The target is an AFG1/ZapE family ATPase from Fastidiosibacteraceae: MQVSKILENIRSNSESKATELCEKHNIEFRFKCQKCVEEHKAHELHEAKLEKRIKDSGLAKRQLQANFENFNSSQAPEQYEACKNFADNWEQVFTHGQSMLMIGGVGAGKTHLASSIANQVMAKHYAHVKYTTFMMLTFAMRDAQNLNQSLIGAMNQFTRSELLVIDEIGVKGSTEYEFNLLNGILDARYSELLPTILITNANWNQLVSMIGYRAISRFTEAGKSLKFDNEDYRKILAGGAA

The starting design is a 74-residue minibinder: MTAEEFIEEIKEALRKNDFSRYYEMYEKLEDFSEEELEEIFEEVEELINKGGLSDYGVLFLVAIYLAVSAFLRR

Here is the predicted structure of the unmutated complex.
């Protein structure tokens, strides 16, 4: 009786579900294509890992929508190409600790391109990305004691990410003490060959005044400087070289 | 200068809430041995963990911590 009942249940399921063909994998199945099940599980793991990177990145919703396809590259063609190459060659960039400096006026597309890089390297490489404004970085350090957080732990989110993007450097109200912190972070990352993207509306002379020639020299040695339209960095460099 | 003198300079900056000499102190880190840098690093960690730092004292100590860490990795 128990064996016949088991067999009856098996037959009933078999008769109610004819064999089907998985068109994707060309596999006959009765309940589920095993390869489809395995692919669904792999996709869920991929999505969970990517979601974690995005959550930890500090990128806002508007920034997460940025990509190279929705940037008007005719506005800044050389800068677009340099940023695209940085993202497309991420493994070489990461291995060599290549960095990038974006200088220029407000609204020139710097944050969009940096966000496009971040989004691409998270999606393709699961890179640990951290995006912050300079002001928010300094607040995170100062507030750690008030929030019962480890100061070293708060600092590590900026010094250990595989890509760090620091936006809005030189915003009004920054002090030499805050720039000393920035120099410490840049030095630590340089020593560990960790890529950093710096974004500022300041011109070259203002940037040198804020963070010093030595920090810029090390940074330029490890990376590339891009000038956006409001302050033509290429024009400034050509004049200095002349 | 000795590691002990450098550590005292850190403590003096914190007492005075005056961090204007950060860059000069950073330059001196080149002159310390690995063992001296380890001594400075341990003291800086203790100062960080002790807490009670002013806003600018936090920034200063984190910057020093990062600088010493970078020199130790050389």
């Amino acid at each position: 009786m128990q064996v016949s009942k088991i067999l009856e249940n098996i037959r009933s399921n078999s008769e109610s579900k004819a064999t089907e063909l998985c068109e994707k994998h060309n596999i006959e199945f009765r309940f589920k294509c095993q390869k489809c099940v395995e692919e669904h599980k792999a996709h869920e793991l991929h999505e969970a890992k990517l979601e974690k990177r995005i959550k930890d990145s500090g990128l806002a919703k508007r920034q997460l929508q940025a990509n190279f396809e929705n940037f008007n590259s005719s506005q800044a063609p050389e800068q677009y190409e340099a940023c695209k190459n940085f993202a497309d060659n991420w493994e070489q960039v990461f291995t060599h600790g290549q960095s990038m400096l974006m200088i220029g006026g407000v609204g020139a597309g710097k944050t969009h391109l940096a966000s496009s890089i971040a989004n691409q390297v998270m999606a393709k490489h699961y890179a640990h990305v951290k995006y912050t404004t300079f002001m928010m970085l300094t607040f995170a350090m100062r507030d750690a004691q008030n929030l019962n957080q480890s100061l070293i732990g708060a600092m590590n989110q900026f010094t250990r990410s595989e890509l760090l993007v620091i936006d809005e450097i030189g915003v009004k109200g920054s002090t030499e003490y805050e720039f000393n912190l920035l120099n410490g972070i840049l030095d630590a990352r340089y020593s560990e060959l960790l890529p950093t993207i710096l974004i500022t509306n300041a011109n070259w002379n203002q940037l040198v005044s804020m963070i010093g020639y030595r920090a810029i020299s090390r940074f330029t040695e490890a990376g590339k400087s891009l000038k956006f339209d409001n302050e033509d960095y290429r024009k400034i460099l050509a004049g200095g070289a002349a | 200068m000795t590691a002990e003198e450098f550590i005292e300079e850190i403590k003096e900056a914190l007492r005075k809430n005056d961090f204007s000499r950060y860059y000069e102190m950073y330059e001196k880190l080149e002159d310390f041995s690995e063992e001296e840098l380890e001594e400075i690093f341990e003291e800086v960690e203790e100062l960080i963990n002790k807490g009670g730092l002013s806003d600018y004292g936090v920034l200063f100590l984190v910057a020093i911590y990062l600088a010493v860490s970078a020199f130790l990795r050389r």

All structures and binding changes here are a model's predictions, not experimental observations. Residues numbered above 74 belong to the target.

The binder sits on a helical face of the target. Its helix 4 lays Val58, Leu59, Val62, Tyr65 and Leu66 across a largely hydrophobic patch that includes Met141, Leu151, Ile152, Met155 and Leu181, and its Arg73 forms a salt bridge with Glu192. Alongside, binder Phe19, Tyr22 and Tyr26 meet Tyr177, Asn180 and Asp187. This design is the first parent sequence, and only a variant that improves on its parent replaces it.

## Variant 1: F19Y and Y22L

Loop residue Phe19 rests on target Tyr177, and Tyr22 in helix 2 rests on Asn180. With F19Y and Y22L, the binder is predicted to bind much less tightly. The model cannot place it reliably. Either the added hydroxyl or the lost ring could be responsible.

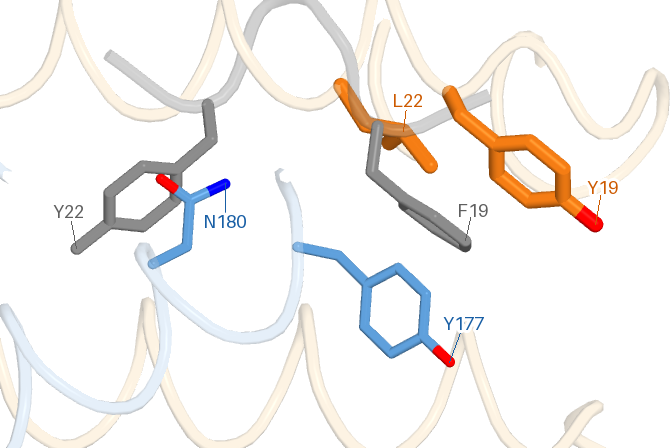
F19Y and Y22L near Tyr177 and Asn180, with old side chains gray, new ones orange and target residues blue. Dashes in these pictures mark polar contacts in a single prediction; the text goes by what most predictions agree on, which may be fewer bonds.

## Variant 2: D18Y

Loop residue Asp18 only grazes target Tyr177. If we introduce D18Y, we expect far looser binding. No dependable pose emerges, and so faint a contact does not explain why. The aspartate may help shape the loop.

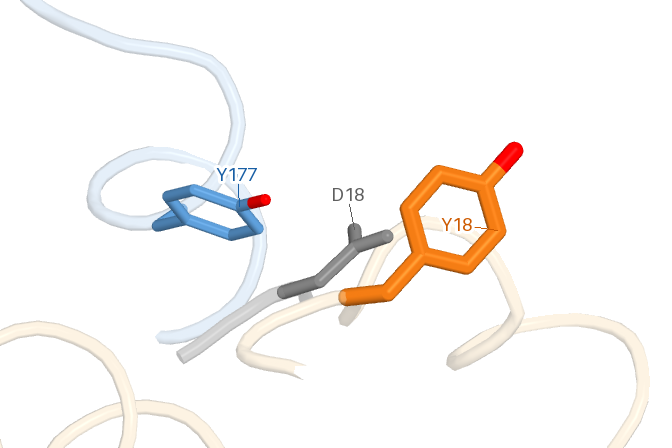
D18Y near target Tyr177.

## Variant 3: Y22A and E45K

Tyr22 lies against target Asn180, while Glu45 in helix 3 brushes Ile152. Together, Y22A and E45K are likely detrimental to binding. The pose is uncertain, and the loss of a ring cannot be separated from the charge reversal.

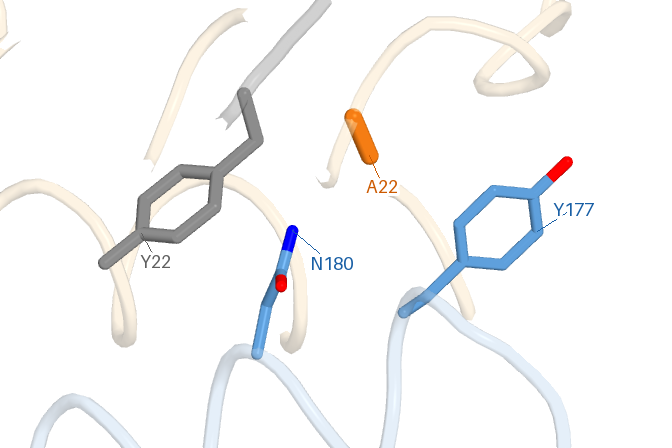
Y22A near target Tyr177 and Asn180.

## Variant 4: Y23Q and Y56D

Tyr23 in helix 2 just reaches target Arg214, and Tyr56 in helix 4 leans on Tyr177. Our model estimates that Y23Q and Y56D boost binding, making this the new parent sequence. Gln23 hydrogen-bonds to Asn180, a natural pairing of amides, while Asp56 stays against Tyr177. The new bond may help, but neither change is tested alone.

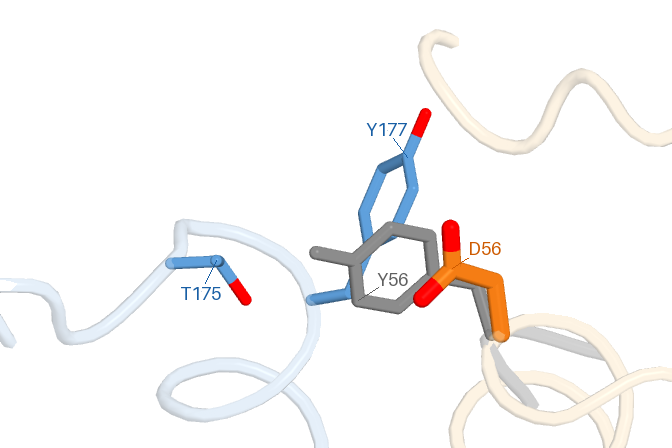
Y56D near target Thr175 and Tyr177.

## Variant 5: A67T

Ala67 in helix 4 has no lasting target contact. After A67T, the binder is predicted to hold on more loosely than the parent does. Thr67 hydrogen-bonds to target Asp187, and binder Asp56 gains a salt bridge with Arg142. However, Gly52 loses its backbone bond to Gln145, and Leu59 leaves Arg142. The binder may shift in a way that costs more than the additions return.

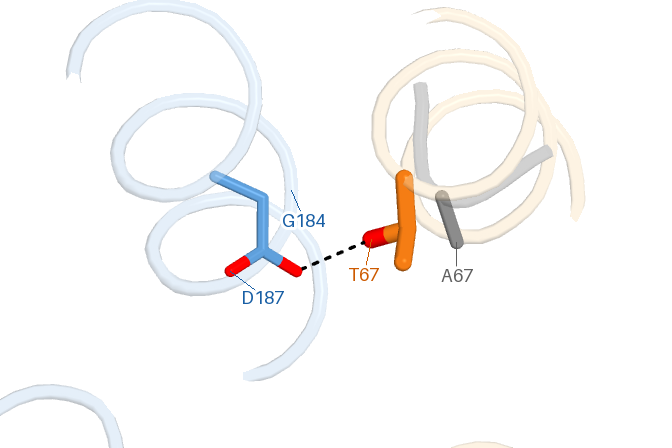
A67T near target Gly184 and Asp187.

## Variant 6: L29I

Leu29 in helix 2 does not consistently touch the target. Given L29I, the model expects essentially unaltered binding. Ile29 also stays clear, as seems reasonable for a conservative swap outside the interface. The parent is kept.

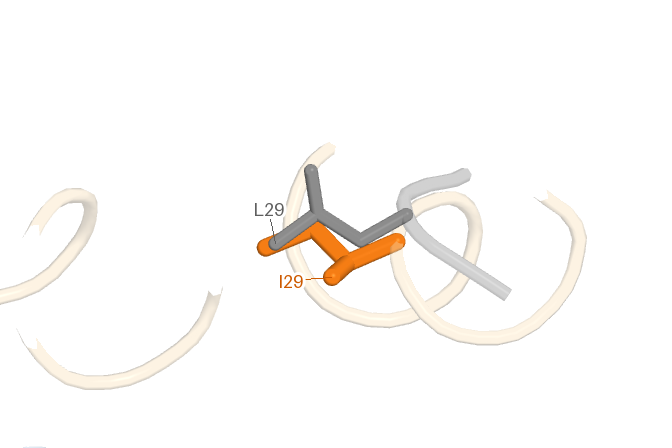
L29I, with no target residue close enough to draw.

## Variant 7: F19I and E30R

Phe19 contacts target Tyr177, and Glu30 in helix 2 forms a salt bridge with Arg214. With F19I and E30R, predicted binding is much weaker. Ile19 still meets Tyr177, but Arg30 puts a positive charge beside Arg214. Repulsion is a plausible cause, though losing the aromatic ring could also matter.

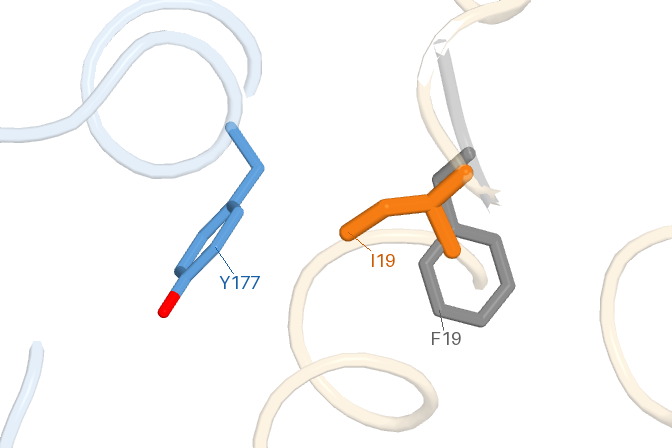
F19I near target Tyr177.

## Variant 8: V58H

Val58 in helix 4 nestles against target Met141 and Leu151. If we introduce V58H, the model predicts far looser binding. It settles on no clear pose. Histidine is probably too bulky, and perhaps too polar, for this hydrophobic spot.

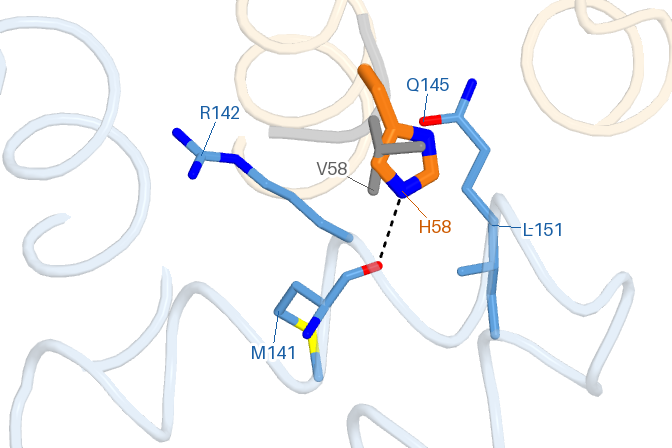
V58H among target Met141, Arg142, Gln145 and Leu151.

## Variant 9: Y22F and Q23G

Tyr22 rests on target Asn180, to which Gln23 hydrogen-bonds. Y22F with Q23G is likely very detrimental to binding. Phe22 keeps its contact, but Gly23 offers none, and the Glu30–Arg214, Leu66–Thr159 and Ala70–Asp187 contacts disappear. Glycine may also destabilize helix 2, although the missing tyrosine hydroxyl could contribute.

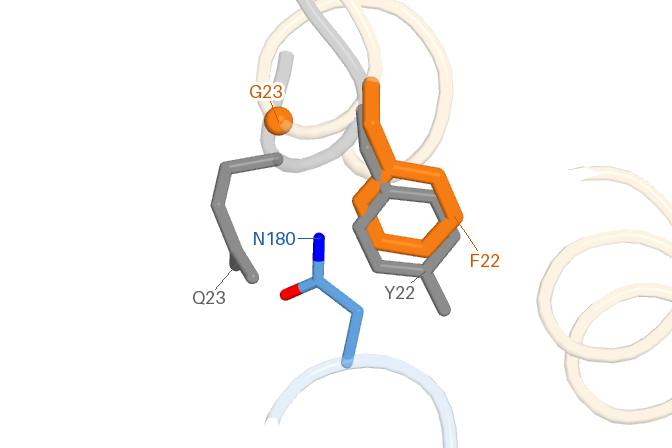
Y22F and Q23G near target Asn180.

## Variant 10: L66F

Leu66 in helix 4 sits among target Met155, Thr159, Gly184 and Ile185. Our model estimates that L66F greatly diminishes binding. Phe66 keeps these neighbours and adds Leu181 and Ala188, while Glu30 loses its salt bridge. The wider contact may reflect crowding rather than a better fit.

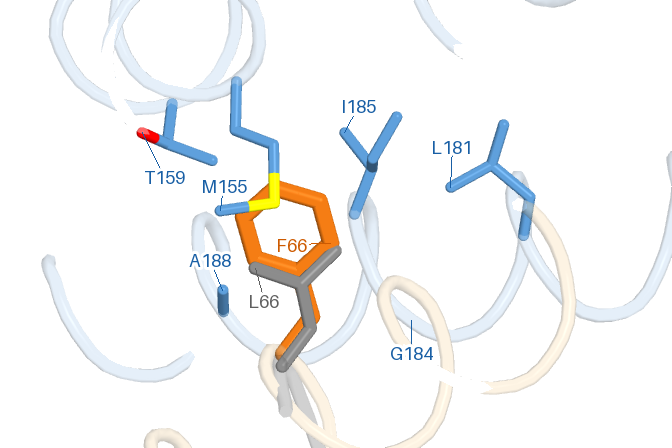
L66F among target Met155, Thr159, Leu181, Gly184, Ile185 and Ala188.

## Variant 11: D56E

Asp56 lies against target Tyr177. After D56E, the binder's predicted hold is looser than the parent's. Glu56 still touches Tyr177, and Val58 picks up Gln145, but the Glu30–Arg214 bridge opens. Since the charge is the same, the extra length may be the problem.

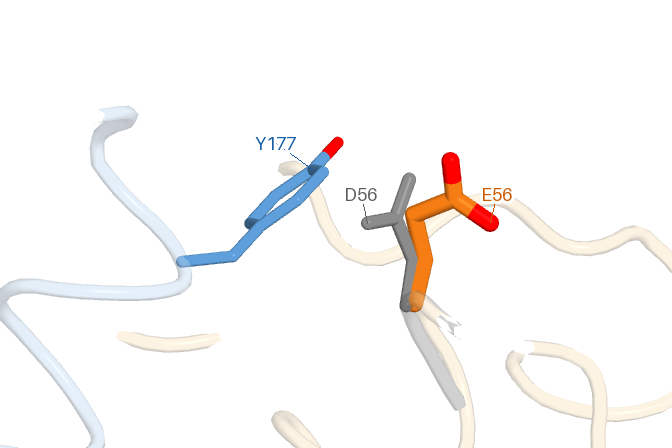
D56E near target Tyr177.

## Variant 12: V58Y

Val58 is seated on target Met141 and Leu151. Given V58Y, the model expects sharply diminished binding. The binder has no trustworthy placement. As with histidine, a ring seems too large for the space valine fills.

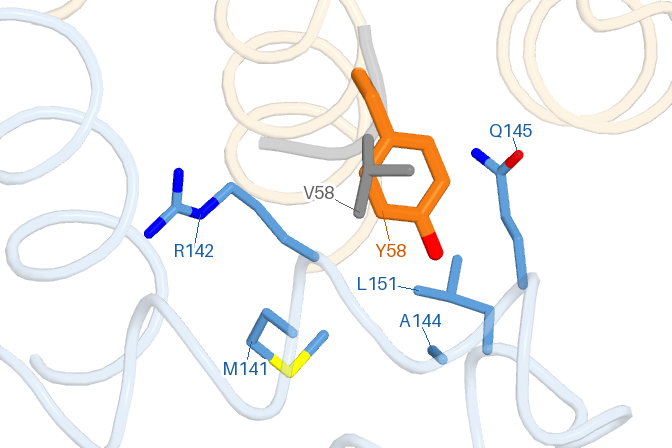
V58Y among target Met141, Arg142, Ala144, Gln145 and Leu151.

## Variant 13: G52L and Y65M

The backbone of loop residue Gly52 hydrogen-bonds to target Gln145, and Tyr65 in helix 4 covers Ile152 and Met155. With G52L and Y65M, the binder is predicted to bind much less tightly. Its pose is unresolved. Leucine may disfavor a turn that glycine allows, or methionine may cover the patch less well.

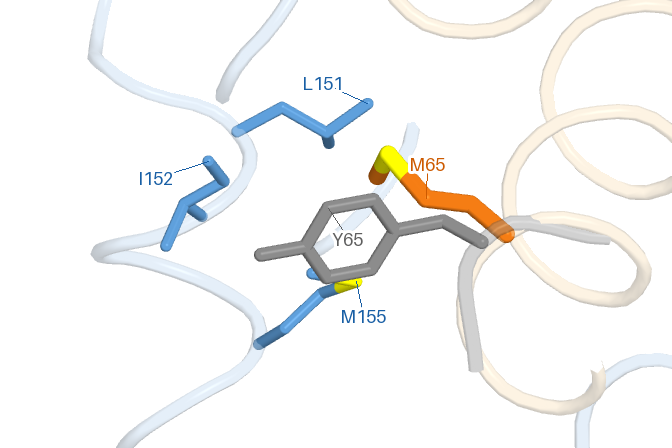
Y65M near target Leu151, Ile152 and Met155.

## Variant 14: V62A

Val62 in helix 4 contacts target Leu151, Met155 and Leu181. If we introduce V62A, we expect tighter binding, and this becomes the parent sequence. Ala62 touches only Met155, and the Glu30–Arg214 and Leu66–Thr159 contacts lapse, so the contacts do not explain the gain. Alanine favors helices more than valine does and may let this one seat more comfortably.

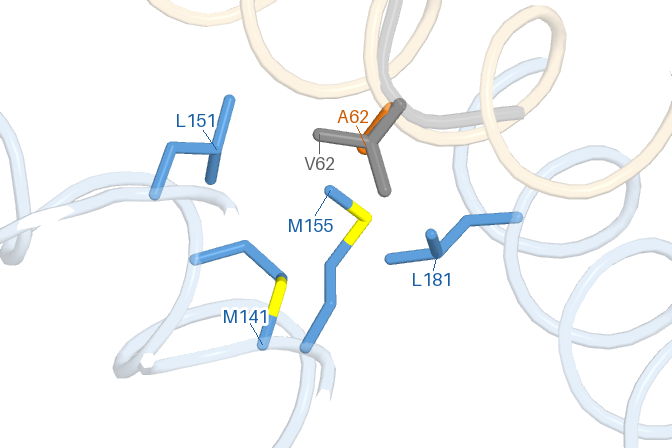
V62A among target Met141, Leu151, Met155 and Leu181.

## Variant 15: Y22N and L53T

Tyr22 leans on target Asn180, and the backbone of loop residue Leu53 bonds to Gln145. Y22N with L53T is likely highly detrimental to binding. Asn22 meets Tyr177 and hydrogen-bonds to Asn180, and Thr53 adds a side-chain bond to Gln145, though Gly52 loses its own bond there. The new polar contacts may not repay the loss of larger, less polar side chains.

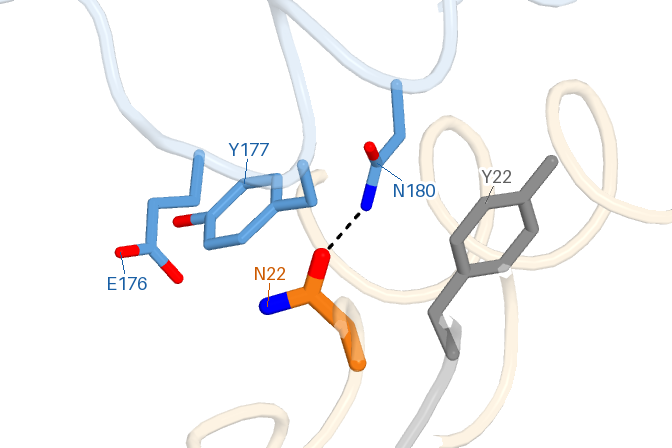
Y22N near target Glu176, Tyr177 and Asn180.

## Variant 16: Y26I and L66K

Tyr26 in helix 2 hydrogen-bonds to target Asp187 and Arg214, while Leu66 touches Met155, Gly184 and Ile185. Our model estimates that Y26I and L66K severely weaken binding. No credible pose results. Isoleucine cannot supply the tyrosine's hydrogen bonds, and lysine would bring charge into a nonpolar site, so either could be at fault.

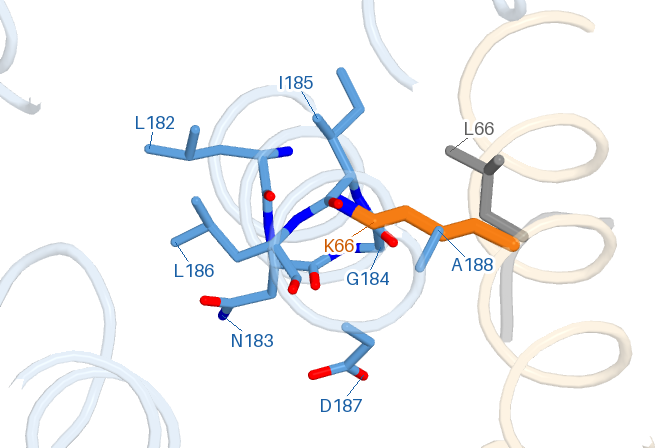
L66K laid onto the parent's pose, near target Gly184, Ile185, Asp187 and Ala188.

## Variant 17: F32M and A67T

Neither loop residue Phe32 nor Ala67 in helix 4 keeps contact with the target. After F32M and A67T, the binder is predicted to hold on more tightly than the parent does, and both changes are kept. Met32 remains off the interface, while Thr67 packs against target Asp187 and hydrogen-bonds to it. Tyr26 also settles against Asp187, Leu66 reaches Ala188, and the Glu30–Arg214 bridge returns. A67T alone weakened predicted binding in variant 5, so the difference may come from Met32, from the Ala62 background, or from their interplay with Thr67.

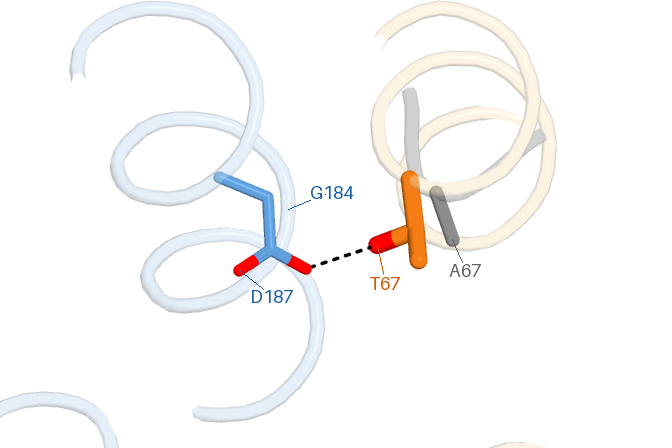
A67T near target Gly184 and Asp187.

## The final design

The best design carries Y23Q, F32M, Y56D, V62A and A67T. It has a confidently modelled interface and is predicted to bind far better than the starting design.

Its sequence is: MTAEEFIEEIKEALRKNDFSRYQEMYEKLEDMSEEELEEIFEEVEELINKGGLSDDGVLFLAAIYLTVSAFLRR

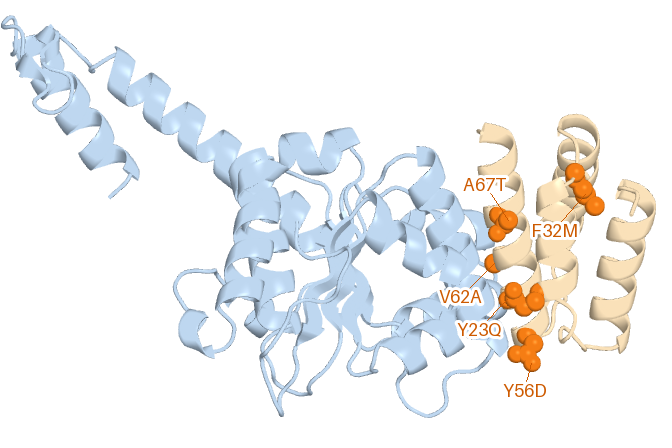
The final complex, with the target pale blue, the binder pale orange and side chains that differ from the start as orange spheres.

## What this target wants

The predictions favor a helix 4 with modestly sized nonpolar side chains facing target Met141, Leu151, Met155 and Ile185: valine at binder position 58, alanine at 62 and leucine at 66. Beside them, Tyr65 covers Ile152 and Met155, and the Gly52–Leu53 backbone bonds to Gln145.

Along the more polar edge, the favored design keeps Phe19 and a short Asp56 at target Tyr177, Tyr22 and Gln23 at Asn180, and Tyr26 at Asp187. Glu30 and Arg73 complement the charges of Arg214 and Glu192, although the Glu30 bridge can lapse in an improved variant. Thr67 is favored only in the final combination. Support for positions 19, 22, 23, 26, 30, 52, 53 and 65 is less direct, because they change only in pairs.

The predictions argue against rings at binder positions 58 and 66, tyrosine at 18, glutamate at 56 and, more tentatively, positive charge at 30 or 66. On this surface, a comfortable fit appears to matter more than additional contacts.